# Fitting a minibinder to a MaoC-like protein

The target is a MaoC-like domain-containing protein from Selaginella moellendorffii: MLLKQAWRRTNSCQENHRLLHRVRRLATGNAGPEDAISADRETLKSGARFTATRAFSQDDLAQYSALSGDSNPIHTQRSSAQAAGFAGGCVVHGMLTAGLFPAIIGSNFPGAIYVSQTLKFQQPAFAGDDLVAQVTVLDCVRIKRHYKVTFATSCFKCTTPDAIVVDGTAVALLPG

The starting design is a 79-residue minibinder: MELLGPVQFPATRARDGDSTYPLRPVLLFRRPDGDAEVRIYYLERSRDADGILVAHLHRRIVRRPTVEEALAAARELVQ

In silico complex, binder last:
Amino acid sequence: MLLKQAWRRTNSCQENHRLLHRVRRLATGNAGPEDAISADRETLKSGARFTATRAFSQDDLAQYSALSGDSNPIHTQRSSAQAAGFAGGCVVHGMLTAGLFPAIIGSNFPGAIYVSQTLKFQQPAFAGDDLVAQVTVLDCVRIKRHYKVTFATSCFKCTTPDAIVVDGTAVALLPG
Amino acid sequence: MELLGPVQFPATRARDGDSTYPLRPVLLFRRPDGDAEVRIYYLERSRDADGILVAHLHRRIVRRPTVEEALAAARELVQ
């Protein structure tokens, strides 16, 4: 529920991205210490949220099938997807959509160690669908030289945020 | 699609309109049609009305007929 609140306040995926542009860095120039995200309690307060948008092409699906060995034809052959009851076209691999969550976390916190992930695949995404993946801090605990952070994770269709593709919970160790 | 490797620029930030943001990996591919493709990742950070951190991972794609042209175009997007 909370993962989509800010998203629902706007009329478009582009407007949600424009709202993320509101904060401007002042007078520091190029790369400075404040441009690097370090894990700490201030950065990782409950409700901190990290996003990415993505549309997977049929070529992306073919690459993932080849890399993973998941050659289920519903991912790469429109006729097979249609025969399986998917009118929207080639189905994006559920694990490929879930892969956006560690991509977001690892990009924001280089060196992150992904510990666990629960997933519920709620509905299909199709090649070309505009997806939003969002991870939101639920809890952050200092453990030695790391922060153990629990994230709510959700991937949904940009034009219909209630159309959840996959959701769940992730735990990662972030370097402190 | 063939990964040709990570690309290292001296740049540390990506340009997006009038702003710049921390750069993440830049990757170069050779496409099946022979074109070169560069993928640029960067992080846009802000705070919401309550001061809570909000961040977005951007992905930009540059495609050109040659590696040289693709890298030149990608170089215009970083600093």

The site centers on a target strand running from Gly47 to Arg54, with target Asp35, Ile37, Ser107 and Asn108 nearby. The binder's fifth strand pairs with it through backbone hydrogen bonds.

Every structure, and every rise or fall in binding, is a computed prediction that no measurement has confirmed. Each mutant is compared with the parent, the best design up to that point. Residues belong to the binder unless marked as the target's.

## The paired strand

What does I52Y, in the fifth strand, do?

Predicted affinity is much lower. Ile52 rests against target Lys45, Gly47 and Ala48, whereas the tyrosine mutant cannot be placed reliably on the target. The ring may be too large for this spot.

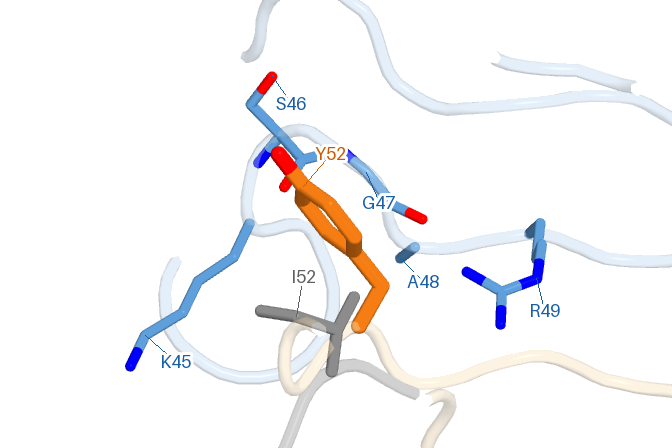
I52Y laid onto the parent's pose near target Lys45, Gly47 and Ala48, with the old side chain gray, the new one orange and target residues blue. The close-ups each come from a single predicted structure, whose polar contacts are dashed; the text counts only contacts that most of the models share.

How does L57V, farther along the strand, fare?

It ranks far lower. Leu57 pairs its backbone with target Thr51 and leans on target Ser107; with valine, no dependable binding arrangement emerges. Valine suits strands, but may lack the reach needed here.

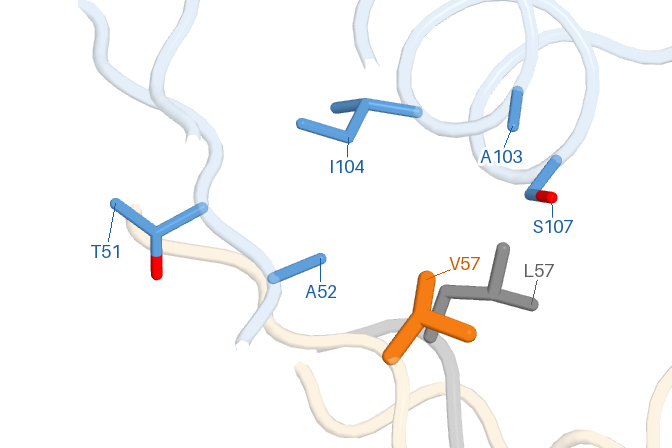
L57V with target Thr51, Ile104 and Ser107.

What follows from A55S, midway between those positions?

The mutant is a better predicted binder and becomes the parent. Although the pose shifts, Ser55 keeps alanine's backbone bonds to target Arg49 and Thr51 and its contact with target Phe50. It also hydrogen-bonds to target Asn108, so the gain plausibly comes from adding a polar partner with little extra bulk.

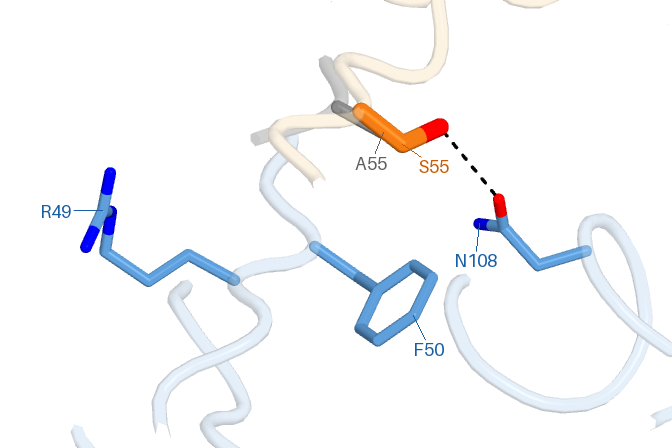
A55S with target Arg49, Phe50 and Asn108.

How does L53F/R59Q compare?

It ranks lower. Phe53 meets target Thr43 and Phe50 just as leucine does, and Gln59 replaces a like-charge encounter with target Arg54 by a hydrogen bond. However, the binder moves: Arg13 loses its salt bridge to target Asp35, and Arg39 approaches target Arg54 while gaining a bridge to target Asp60. Neither change can be blamed alone.

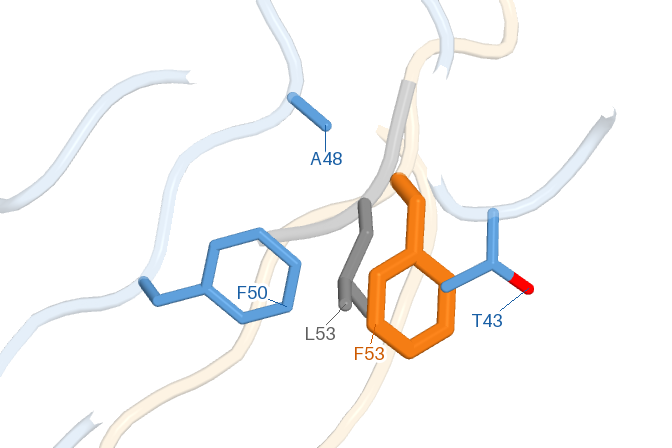
L53F near target Thr43 and Phe50, with the parent laid onto the new pose.

What is the effect of V54A?

Predicted affinity is lower. Both side chains only graze target Arg49, but the shifted mutant loses the salt bridge from Asp48 to that arginine and the contact of Ser55 with target Phe50. Valine favors strands more than alanine does and may keep its neighbors aligned.

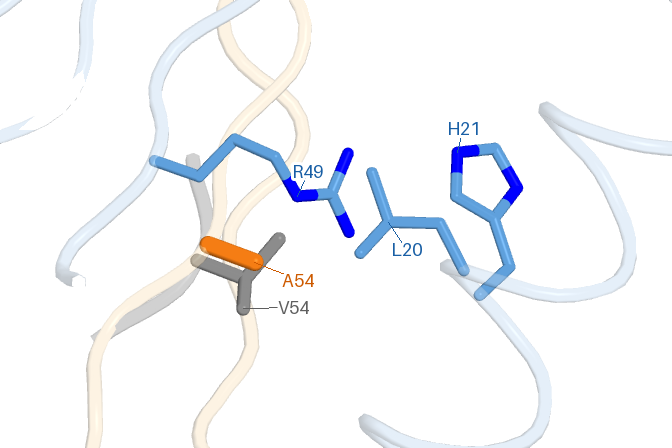
V54A with target Leu20, His21 and Arg49.

## Across the binder's sheet

What happens with E44Q/H56E, in the fourth and fifth strands?

This mutant is a poorer predicted binder. Position 44 merely exchanges a glancing contact with target Arg22 for one with target Arg25. His56 hydrogen-bonds to target Thr51 and lies across target Thr51, Ala52 and Thr53, while Glu56 only brushes Thr51. Losing the ring is the likelier cause, though the pair does not isolate it.

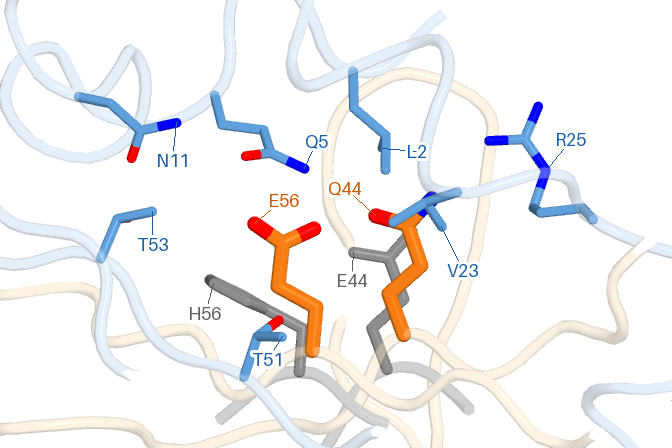
E44Q/H56E with target Arg25, Thr51 and Thr53.

Where does S19T/P25S, in the third strand, rank?

It ranks higher, and both changes join A55S in the parent. Neither position has a lasting target contact before or after, but the pose adjusts and Arg24 settles against target Ser107. Threonine favors strands and removing proline frees a backbone NH, so either change could help indirectly through the sheet.

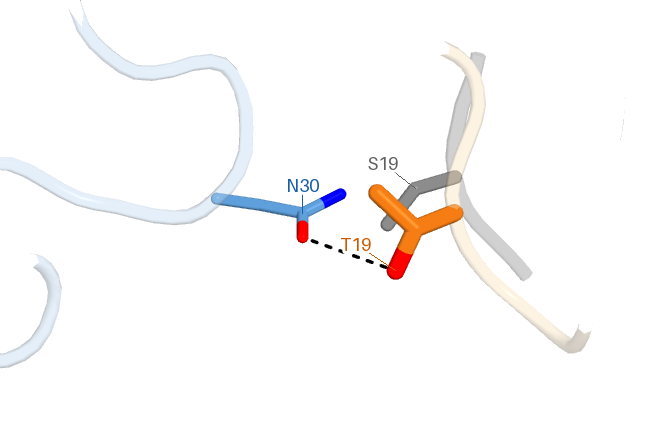
S19T, from the S19T/P25S mutant, with target Asn30.

What does R47Y do in the fourth strand?

Predicted affinity is about the same, so the parent stays. Arg47 skims target Glu42, whereas Tyr47 rests on target Pro33. Val54 meanwhile loses its packing on target Arg49, which may offset the new contact.

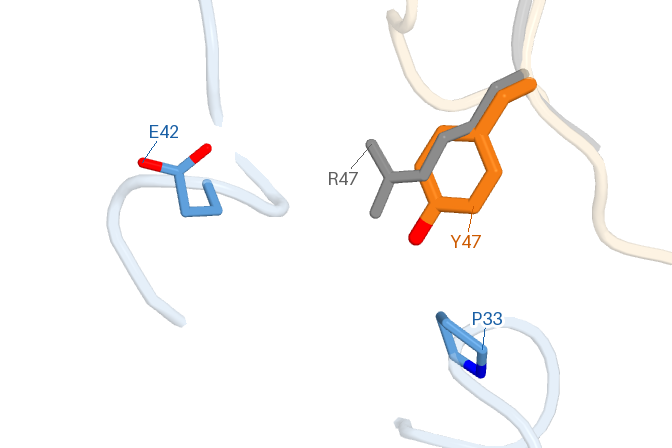
R47Y with target Pro33 and Glu42.

And D48I, one residue along?

The mutant ranks far lower. Asp48 forms a salt bridge with target Arg49, which isoleucine cannot do; it lies against target Arg24 instead. As the pose shifts, Arg24, Ile52 and Ser55 of the binder each lose packing, and Arg39 nears the like-charged target Arg54. The salt bridge may help position the whole sheet.

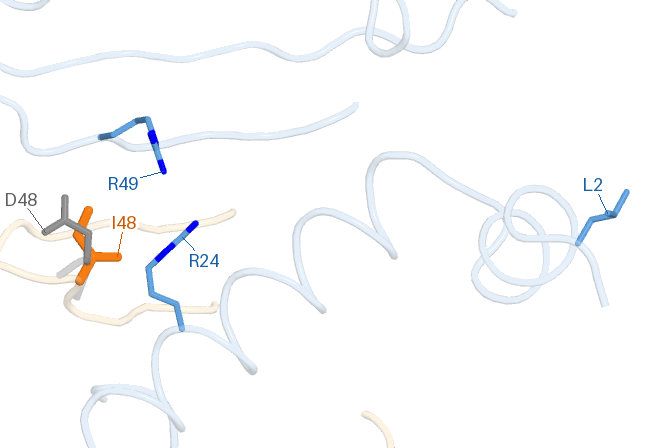
D48I with target Arg24 and Arg49.

## Along the fifth strand

How does L57Q fare?

It is a poorer predicted binder. Gln57 keeps the backbone pairing with target Thr51 and hydrogen-bonds to target Ser107, where leucine packs. The binder shifts, bringing Arg45 to target Glu34 but costing Arg24 its packing on target Ser107. Together with L57V, this suggests that both leucine's shape and its nonpolar character matter.

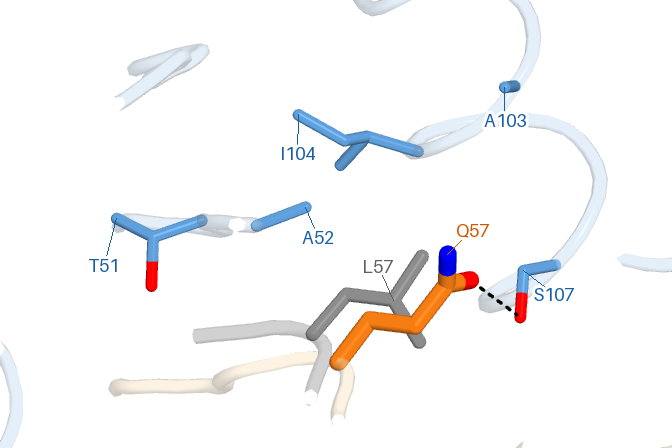
L57Q with target Thr51, Ile104 and Ser107.

What comes of H58Q?

Its rank is essentially unchanged, and it is not kept. His58 hydrogen-bonds to target Gln14, while Gln58 finds no regular partner. Gains elsewhere, including a bond from His56 to target His17, may balance that and other losses, such as a bond from Ser55 to target Thr51.

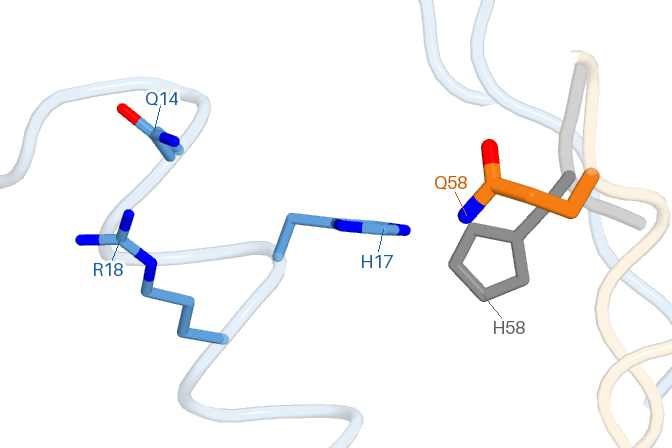
H58Q with target Gln14, His17 and Arg18.

What is the result of combining I52K/L57V?

Predicted affinity is much lower. Of isoleucine's partners, target Lys45, Gly47 and Ala48, lysine retains only Gly47. Val57 keeps leucine's contacts in this shifted pose, but Arg45 loses a hydrogen bond to target Asn108 and Ser55 leaves target Phe50. Since L57V alone ranks far lower in an earlier parent, the lysine's share is uncertain.

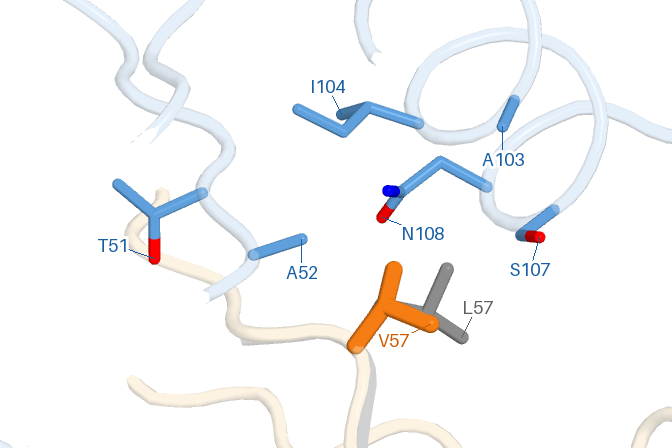
L57V, from the I52K/L57V mutant, with target Thr51, Ser107 and Asn108.

## The rim and center of the interface

How does D16E, in the second strand, compare?

It ranks level with the parent, which stays. Asp16 makes only fleeting contact with target Gln14, and Glu16 has no consistent partner. Arg13 gains packing on target Asp35, without evident benefit.

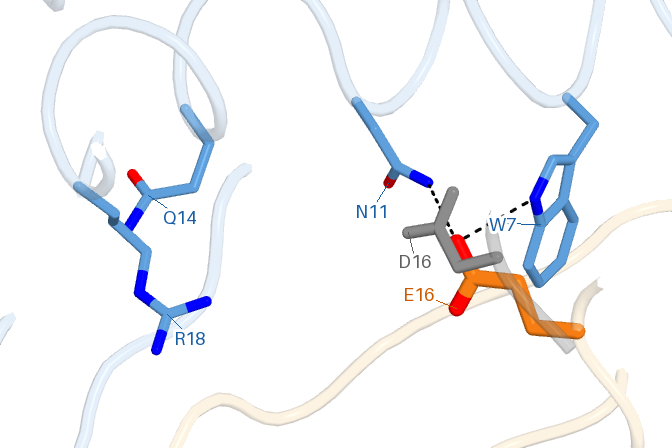
D16E with target Asn11, Gln14 and Arg18.

What does D48Q do?

Predicted affinity is lower, though the drop is smaller than with D48I. Glutamine also gives up the salt bridge to target Arg49 and turns to target Arg24, while Ile52 slips off target Gly47 and Ala48. Polarity alone apparently cannot replace the negative charge.

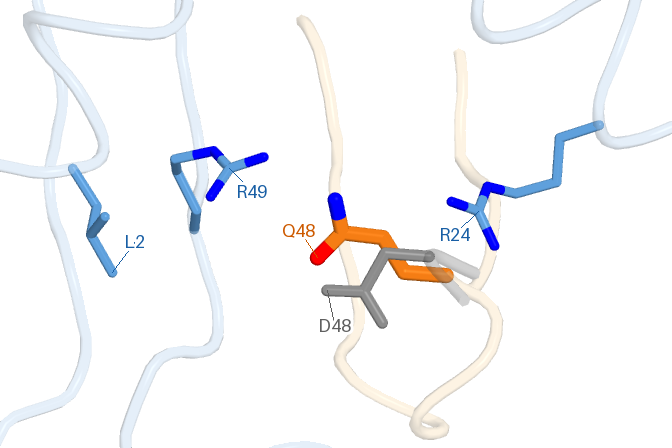
D48Q with target Arg24 and Arg49.

Where does V54T rank?

It ranks lower. In this parent Val54 sits against target His21 and Arg49, but Thr54 scarcely reaches the arginine, and the Asp48 salt bridge disappears, as with V54A. Threonine shares valine's branching, so the position seems to need nonpolar bulk as well as a liking for strands.

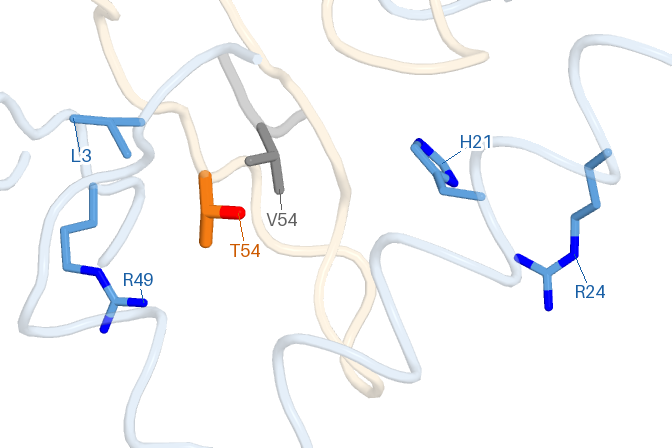
V54T with target His21 and Arg49.

What follows from L53V?

The mutant is an equally good predicted binder and is not carried forward. Val53 preserves the backbone pairing with target Arg49 and the contact with target Phe50, and also touches target Thr43. A smaller hydrophobic residue seems sufficient here.

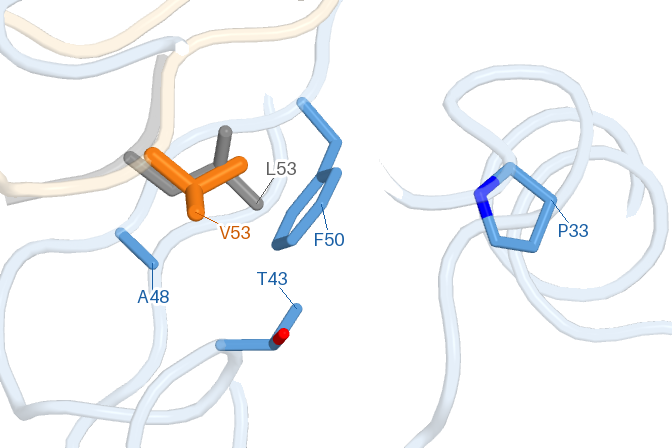
L53V with target Thr43 and Phe50.

## The third and fourth strands

How does T19S/L43S fare?

It ranks far lower. Position 19, returned to serine, still stays clear of the target. Ser43 hydrogen-bonds to target Asn108 in place of leucine's packing, but the pose moves, and Arg24 and Arg45 lose bonds to the backbones of target Ser107 and Asn108, respectively. Leucine may support that patch, though the reversal at 19 could also contribute.

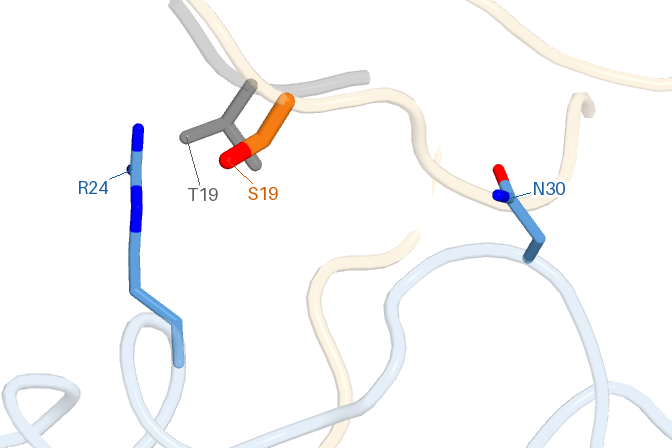
T19S, from the T19S/L43S mutant, with target Arg24 and Asn30.

What is the effect of P22F?

Predicted affinity is higher, and the change is kept. Pro22 rests on target Asp35, while the larger Phe22 covers both Asp35 and the hydrophobic target Ile37. The binder also adopts a different pose, so the gain may extend beyond the ring's own contacts.

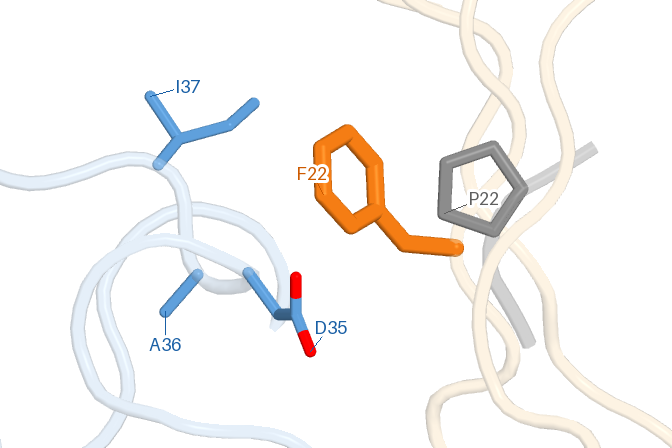
P22F near target Asp35 and Ile37, with the parent laid onto the new pose.

## The interface as a whole

The best design carries S19T/P22F/P25S/A55S and ranks far higher than the start: MELLGPVQFPATRARDGDTTYFLRSVLLFRRPDGDAEVRIYYLERSRDADGILVSHLHRRIVRRPTVEEALAAARELVQ

Its confidently modelled interface retains the strand pairing, with Tyr21, Tyr42, Glu44 and His58 also gathering against target Trp7.

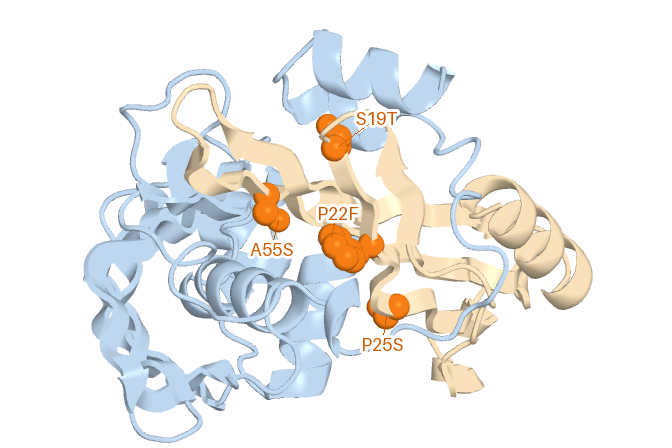
The final complex, target pale blue and binder pale orange, with side chains that differ from the start as orange spheres.

The predictions favor a binder whose positions 53, 55 and 57 pair with the backbone of target Arg49 and Thr51. Along that strand they favor isoleucine at 52, leucine or valine at 53, valine at 54, serine at 55 to reach target Asn108, and leucine at 57 against target Ser107. Around it, they favor a negative charge at 48 for target Arg49 and an aromatic ring at 22 over target Ile37. His56, Leu43, Thr19 and Ser25 also appear useful, on evidence from paired changes only.

Positions 16, 47 and 58 tolerate the substitutions tried. The predictions argue against tyrosine at 52, removing the charge at 48, and smaller or polar residues at 54 and 57. They also caution against trading close nonpolar packing for a hydrogen bond, since the clearest useful addition, at Ser55, leaves that residue's existing contacts intact.